The site considered here, on a rhodanese-like domain-containing protein from a Candidatus Competibacteraceae bacterium, poses a mixed chemical problem. Aromatic side chains lie beside acidic and polar loops, so a partner must cover a greasy surface while accommodating nearby charges and backbone groups. All structures and binding outcomes below are computed, not measured.

Target sequence: MSLRKIAIAVGLLLTAVAGAEPVQDIDNTQLQDLIAAGVPVIDVRTAGEWQQTGIIAGSHLMTFFDEQGKYDAQGWLQALQRIAQPDQPVALICATGGRTKAIGQFLNTQVGYQQVYNVGEGIYAWMKAGHEVVPVE

Starting design, an 86-residue minibinder: MEEEIERFRKRLKRLVKRLVKAKREKNEKEIIKAYAEIARLIGQYVGDVGIVFDMLDAGLKKGLKADEIANLIFKVFEKELRKRLQ

Folding the sequences together gives this model.
Amino acid sequence: MSLRKIAIAVGLLLTAVAGAEPVQDIDNTQLQDLIAAGVPVIDVRTAGEWQQTGIIAGSHLMTFFDEQGKYDAQGWLQALQRIAQPDQPVALICATGGRTKAIGQFLNTQVGYQQVYNVGEGIYAWMKAGHEVVPVE
Amino acid sequence: MEEEIERFRKRLKRLVKRLVKAKREKNEKEIIKAYAEIARLIGQYVGDVGIVFDMLDAGLKKGLKADEIANLIFKVFEKELRKRLQ
Repeated sequence: MSLRKIAIAVGLLLTAVAGAEPVQDIDNTQLQDLIAAGVPVIDVRTAGEWQQTGIIAGSHLMTFFDEQGKYDAQGWLQALQRIAQPDQPVALICATGGRTKAIGQFLNTQVGYQQVYNVGEGIYAWMKAGHEVVPVE
Repeated sequence: MEEEIERFRKRLKRLVKRLVKAKREKNEKEIIKAYAEIARLIGQYVGDVGIVFDMLDAGLKKGLKADEIANLIFKVFEKELRKRLQ
């Protein structure tokens, strides 16, 4: 194996990482693995949404956009930092993955979270695949 | 009344265009602001803004144009909008 082939492969990998999306979209199997590894799961939906569907057991319920569409990014971030620091992994979930993609990208680019996982199809895909949800108490 | 409904529809259209542009430019702060402004506009007429986020995301994932997404959202809430503006 030539050093030139190794350098090209490493350069392509580094280039791909530099040009790749900073937030990793994950599927249900990857989410299960993260939960088993103890990675916190943050559910950013509203209380009405939680009551409608239930939640993934053990997830941290932290509404980002309230029922009136308002948000407090600094206050929400302070609550997040009590759960996961920027050098720790965090998984984000909403209904379909759109809100959490944007929030995750903000965490990565503006705050410096290095391991942000977005549940790319959200809790609806989790439920459709037959995975368990629990009621909000 | 028809004039106010059309102004509302035009404002929704502008905000969804803003969201689509922000996503294309990967401007995370602007994406979050656009989500919030759309939710605030519609949230006056619904008890759960989650459905607004779901419709935006579904339309974007299907590759619909901003106008198409805005029209779909408007159709869902038009009856409540007309009631509120009476």

The binder's helix 2 lies against target Phe64, Phe65, Tyr71 and Phe106, while helix 3 reaches target Thr96, Gly98, Arg99 and Glu121. Mutations always refer to the binder. Each candidate is built on and compared with the baseline, the best design so far.

## Candidate 1

Should E28H/K61Y be made, predicted recognition of the target will deteriorate sharply. In helix 2, His28 keeps target Gln105 but loses Phe106 and Thr109. In helix 3, Lys61 donates hydrogen bonds to the target backbone at Thr96 and Gly120 and pairs with Glu121, whereas uncharged Tyr61 makes no stable contact. Either loss could contribute.

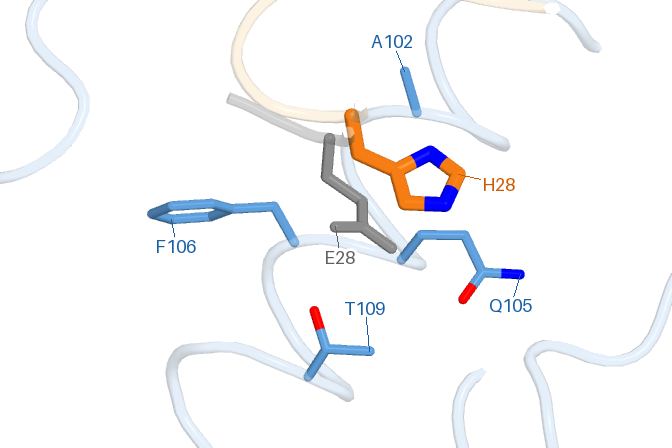
E28H beside target Ala102, Gln105, Phe106 and Thr109, with the old side chain gray, the new one orange and target residues blue. Throughout, dashed lines are the polar contacts of just the one model drawn; the text goes by what most predictions agree on, which may be fewer bonds.

## Candidate 2

With K33E/A39G, modelled binding rises. Binder Lys33 only grazes target Tyr71, but Glu33 packs against it and forms a hydrogen bond, as suits a carboxylate near a phenolic hydroxyl. Gly39, like the alanine, hardly meets target Gln68 and Gly69. The new bond is a plausible cause, though untested alone. Both helix 2 mutations enter the baseline.

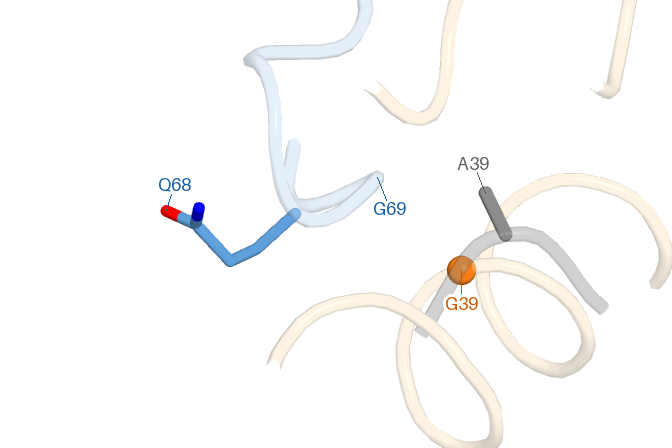
A39G near target Gln68 and Gly69.

## Candidate 3

I51T/D54G likely disfavors complex formation strongly. In helix 3, Asp54 packs on target Ala95 and forms a salt bridge with Arg99, despite lying near acidic Glu49. Glycine gives up these contacts and may also loosen the helix. Binder position 51 is peripheral with either side chain.

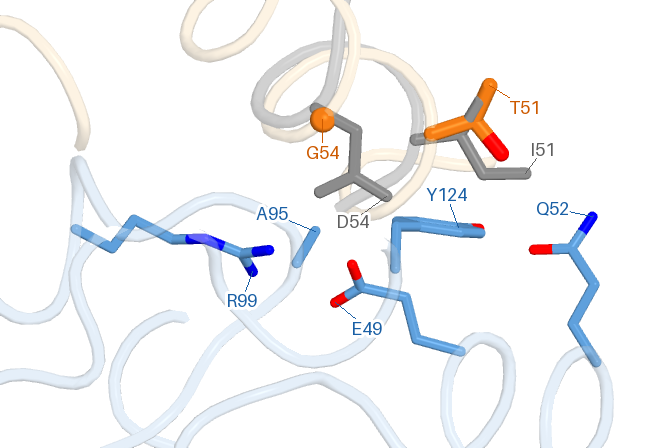
D54G and I51T near target Glu49, Gln52, Ala95, Arg99 and Tyr124.

## Candidate 4

E28P/L56I improves predicted binding. Pro28 retains packing on target Gln105 and Phe106 but gives up the Ala102 contact and Thr109 hydrogen bond. Binder position 56 has no lasting target contact before or after. Elsewhere, binder Asp57 regains a hydrogen bond to target Thr96. Proline may steady the start of helix 2, but the pair is not separated. Both mutations are carried forward.

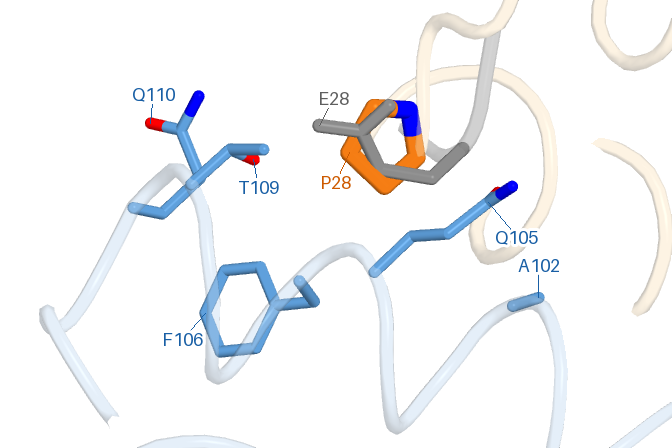
E28P beside target Ala102, Gln105, Phe106, Thr109 and Gln110.

## Candidate 5

The P28E/I32V variant falls far below the baseline in predicted binding. Restored Glu28 adds packing on target Thr109. In helix 2, Ile32 contacts target Phe64, Phe65, Tyr71, Ala102 and Phe106; valine, one carbon smaller, misses the last two. An underfilled hydrophobic pocket may compound the loss of proline.

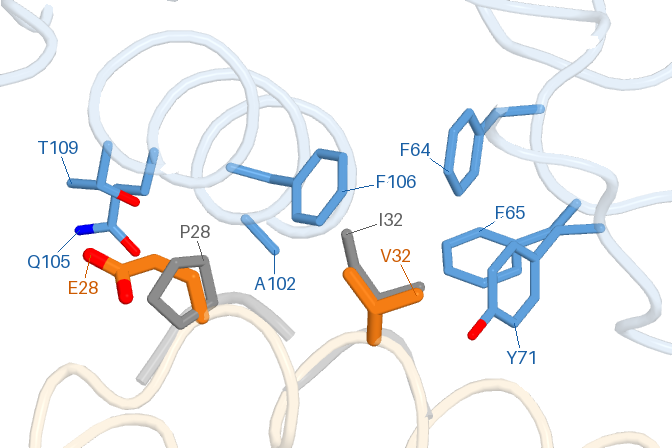
I32V and P28E among target Phe64, Phe65, Tyr71, Ala102, Gln105, Phe106 and Thr109.

## Candidate 6

Should K29E/I31V be made, predicted recognition will continue essentially unaltered. Glu29 packs on target Phe106 and Gln110 as lysine does, and Val31 still reaches target Ala102. Tolerance of the charge reversal suggests that binder position 29 acts mainly through its carbon chain. Neither mutation is retained.

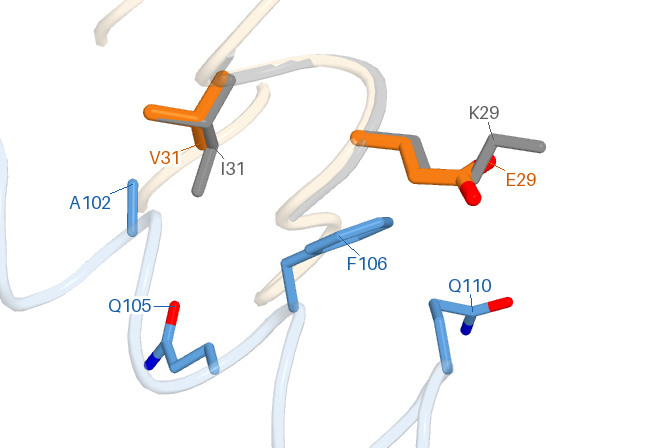
K29E and I31V beside target Ala102, Gln105, Phe106 and Gln110.

## Candidate 7

With A36K/G39A, modelled binding drops steeply. Lys36 packs on target Tyr71 as alanine does, Ala39 now touches target Gly69, and binder Asp48 loses its packing on target Glu67. The contacts offer no clear explanation, although added bulk on helix 2 may crowd this target loop.

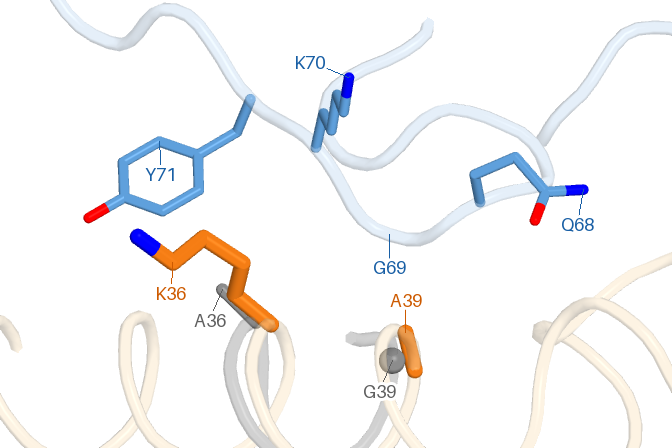
A36K and G39A beside target Gln68, Gly69, Lys70 and Tyr71.

## Candidate 8

I32V/E33D likely disfavors complex formation by a wide margin. Asp33 preserves the hydrogen bond to target Tyr71, while Val32 again falls short of target Ala102 and Phe106. Binder Lys29 also leaves target Phe106 and Gln110. Poorer packing is the apparent cost, though the shorter acid may share responsibility.

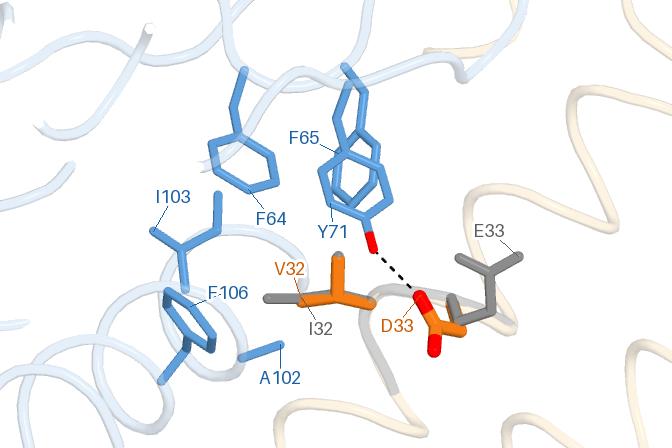
I32V and E33D among target Phe64, Phe65, Tyr71, Ala102, Ile103 and Phe106.

## Candidate 9

R40E/D57L greatly weakens predicted binding, and the binder can no longer be placed reliably. Binder Arg40 merely brushes target Gln68, but Asp57 in helix 3 hydrogen-bonds to target Thr96 and the Gly98 backbone. Leucine's side chain cannot accept such bonds, making it the likelier culprit.

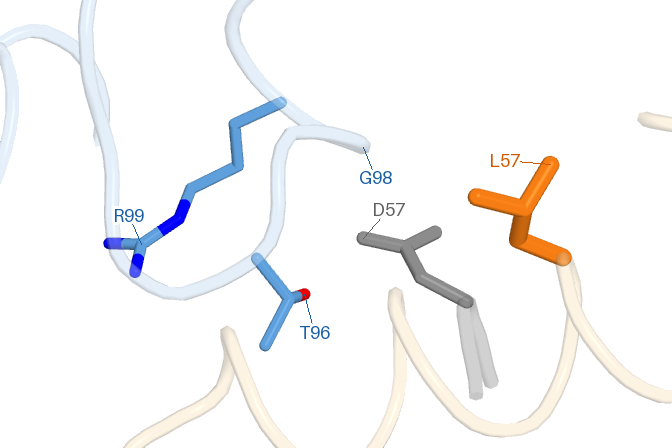
D57L beside target Thr96, Gly98 and Arg99.

## Candidate 10

The D48Q/F53M variant is predicted to underperform the baseline badly. Asp48, in the loop preceding helix 3, hydrogen-bonds to target Thr46 and packs on Thr46 and Glu67. Gln48 removes a charge near target Glu49 and Glu67 but forfeits those contacts. Met53 keeps the packing on target Phe65 and Arg99, though a flexible chain may fit less well than a ring.

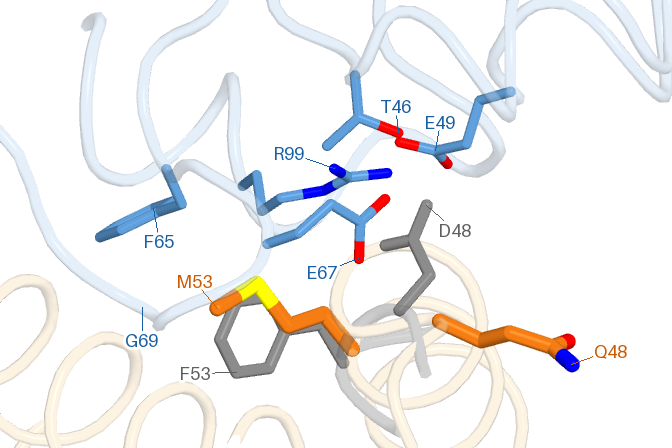
D48Q and F53M near target Thr46, Glu49, Phe65, Glu67, Gly69 and Arg99.

## Candidate 11

Should I32V/A36G be made, predicted recognition will deteriorate severely. Val32 once more misses target Ala102 and Phe106, Gly36 lacks the methyl that rests on target Tyr71, and binder Glu33 loses its bond to that tyrosine. The recurring decline with valine implicates binder position 32, although I32V is never tested alone.

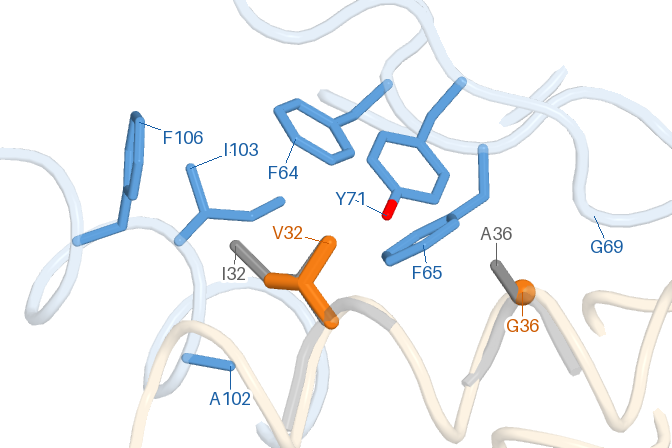
I32V and A36G among target Phe64, Phe65, Gly69, Tyr71, Ala102, Ile103 and Phe106.

## Candidate 12

With Y35E/Q44R, modelled binding drops sharply. In helix 2, Glu35 still contacts target Phe65, but a carboxylate is presumably a poorer partner for that ring than tyrosine. Arg44, like the glutamine, only skims target Gln68, and binder Lys29 loses target Phe106.

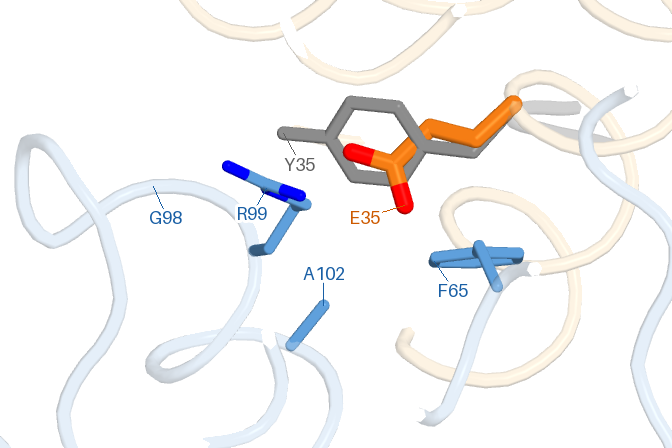
Y35E beside target Phe65, Gly98, Arg99 and Ala102.

## Candidate 13

D48N/K61R likely disfavors complex formation, though less drastically than the earlier losses. Asn48 loses the hydrogen bond to target Thr46, as glutamine does. Arg61 keeps the backbone bonds to target Thr96 and Gly120 but not the Glu121 salt bridge. Similar shape or charge thus appears insufficient to preserve these polar contacts.

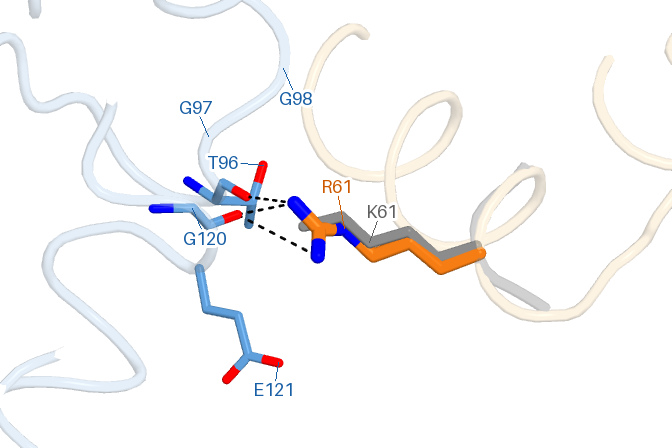
K61R beside target Thr96, Gly97, Gly98, Gly120 and Glu121.

## Candidate 14

K29S/I32G drastically weakens predicted binding, leaving no dependable model of the complex. Serine shortens the binder side chain that lies on target Phe106 and Gln110, and glycine removes the one seated among the target's aromatic rings. Together they probably strip helix 2 of its main hydrophobic anchor.

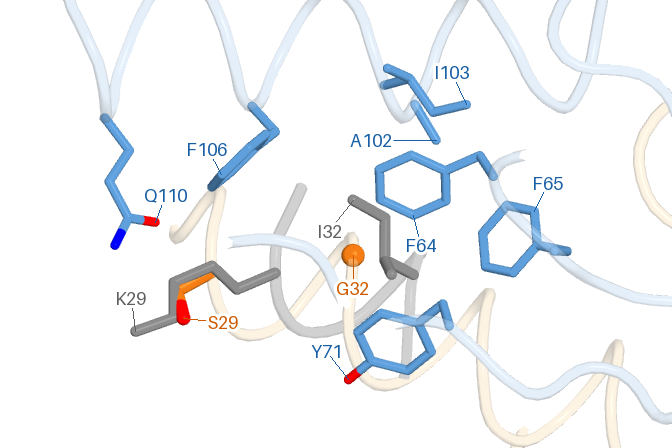
I32G and K29S near target Phe64, Phe65, Tyr71, Ala102, Ile103, Phe106 and Gln110.

## Candidate 15

The K29L/G50S variant outperforms the baseline in predicted binding. Leu29 keeps the contacts with target Phe106 and Gln110, offering the ring a nonpolar partner. Ser50, in helix 3, packs on target Glu49, which glycine scarcely reaches. Binder Gly47 gains a backbone hydrogen bond to target Gln68, while Ile32 loses target Ala102 but keeps Phe106. Either mutation may account for the gain, and both join the baseline.

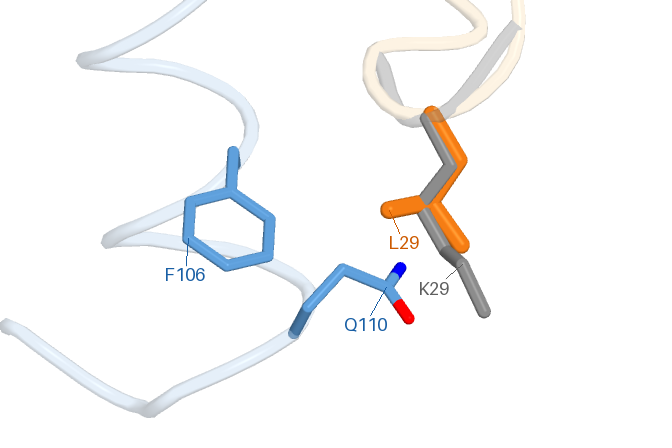
K29L beside target Phe106 and Gln110.

## Candidate 16

Should K26E/R40K be made, predicted recognition will remain about the same. Binder position 26, in a loop, and position 40, in helix 2, make only glancing contact with target Gln105 and Gln68, respectively, before and after. This probably explains their tolerance, and the baseline stands.

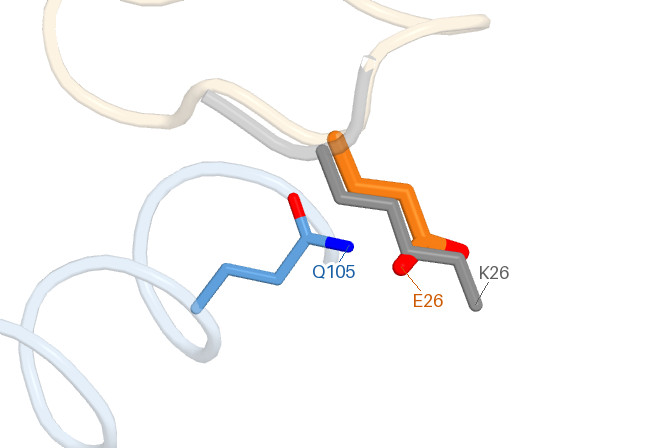
K26E near target Gln105.

## Final design and site preferences

The best design is candidate 15, carrying E28P/K29L/K33E/A39G/G50S/L56I. Its interface is modelled with confidence, and its predicted binding far exceeds that of the starting design.

Final sequence: MEEEIERFRKRLKRLVKRLVKAKREKNPLEIIEAYAEIGRLIGQYVGDVSIVFDMIDAGLKKGLKADEIANLIFKVFEKELRKRLQ

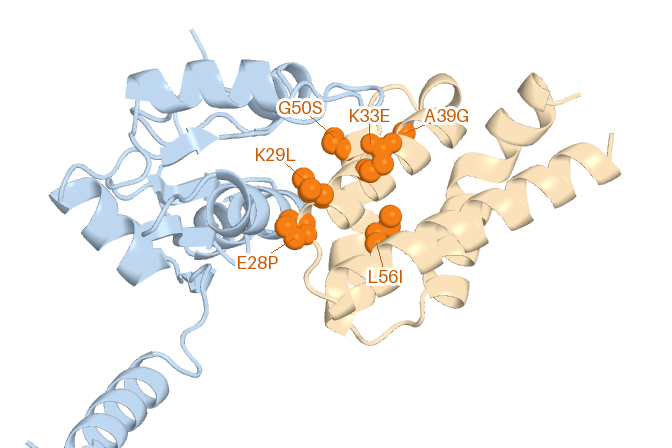
The final complex, with the target pale blue, the binder pale orange and side chains that differ from the start as orange spheres.

Although every inference rests on paired mutations, the predictions favor close nonpolar packing from binder helix 2. Ile32 fills the space among target Phe64, Phe65, Tyr71 and Phe106, with Pro28 and Leu29 also covering Phe106. Binder Tyr35 and, from helix 3, Phe53 supply rings against target Phe65. Along the target's Gln68 to Tyr71 loop, the favored binder residues are small Ala36 and Gly39, with Glu33 bonding to the tyrosine.

On the polar side, the predictions favor binder Asp48 at target Thr46, Asp54 at Arg99, Asp57 at Thr96 and Gly98, and Lys61 at Glu121 and the adjacent backbone. They disfavor designs that shrink Ile32, replace Ala36 with lysine or glycine, put an acid at position 35, or exchange these charged binder residues, even where an aspartate lies near a target glutamate.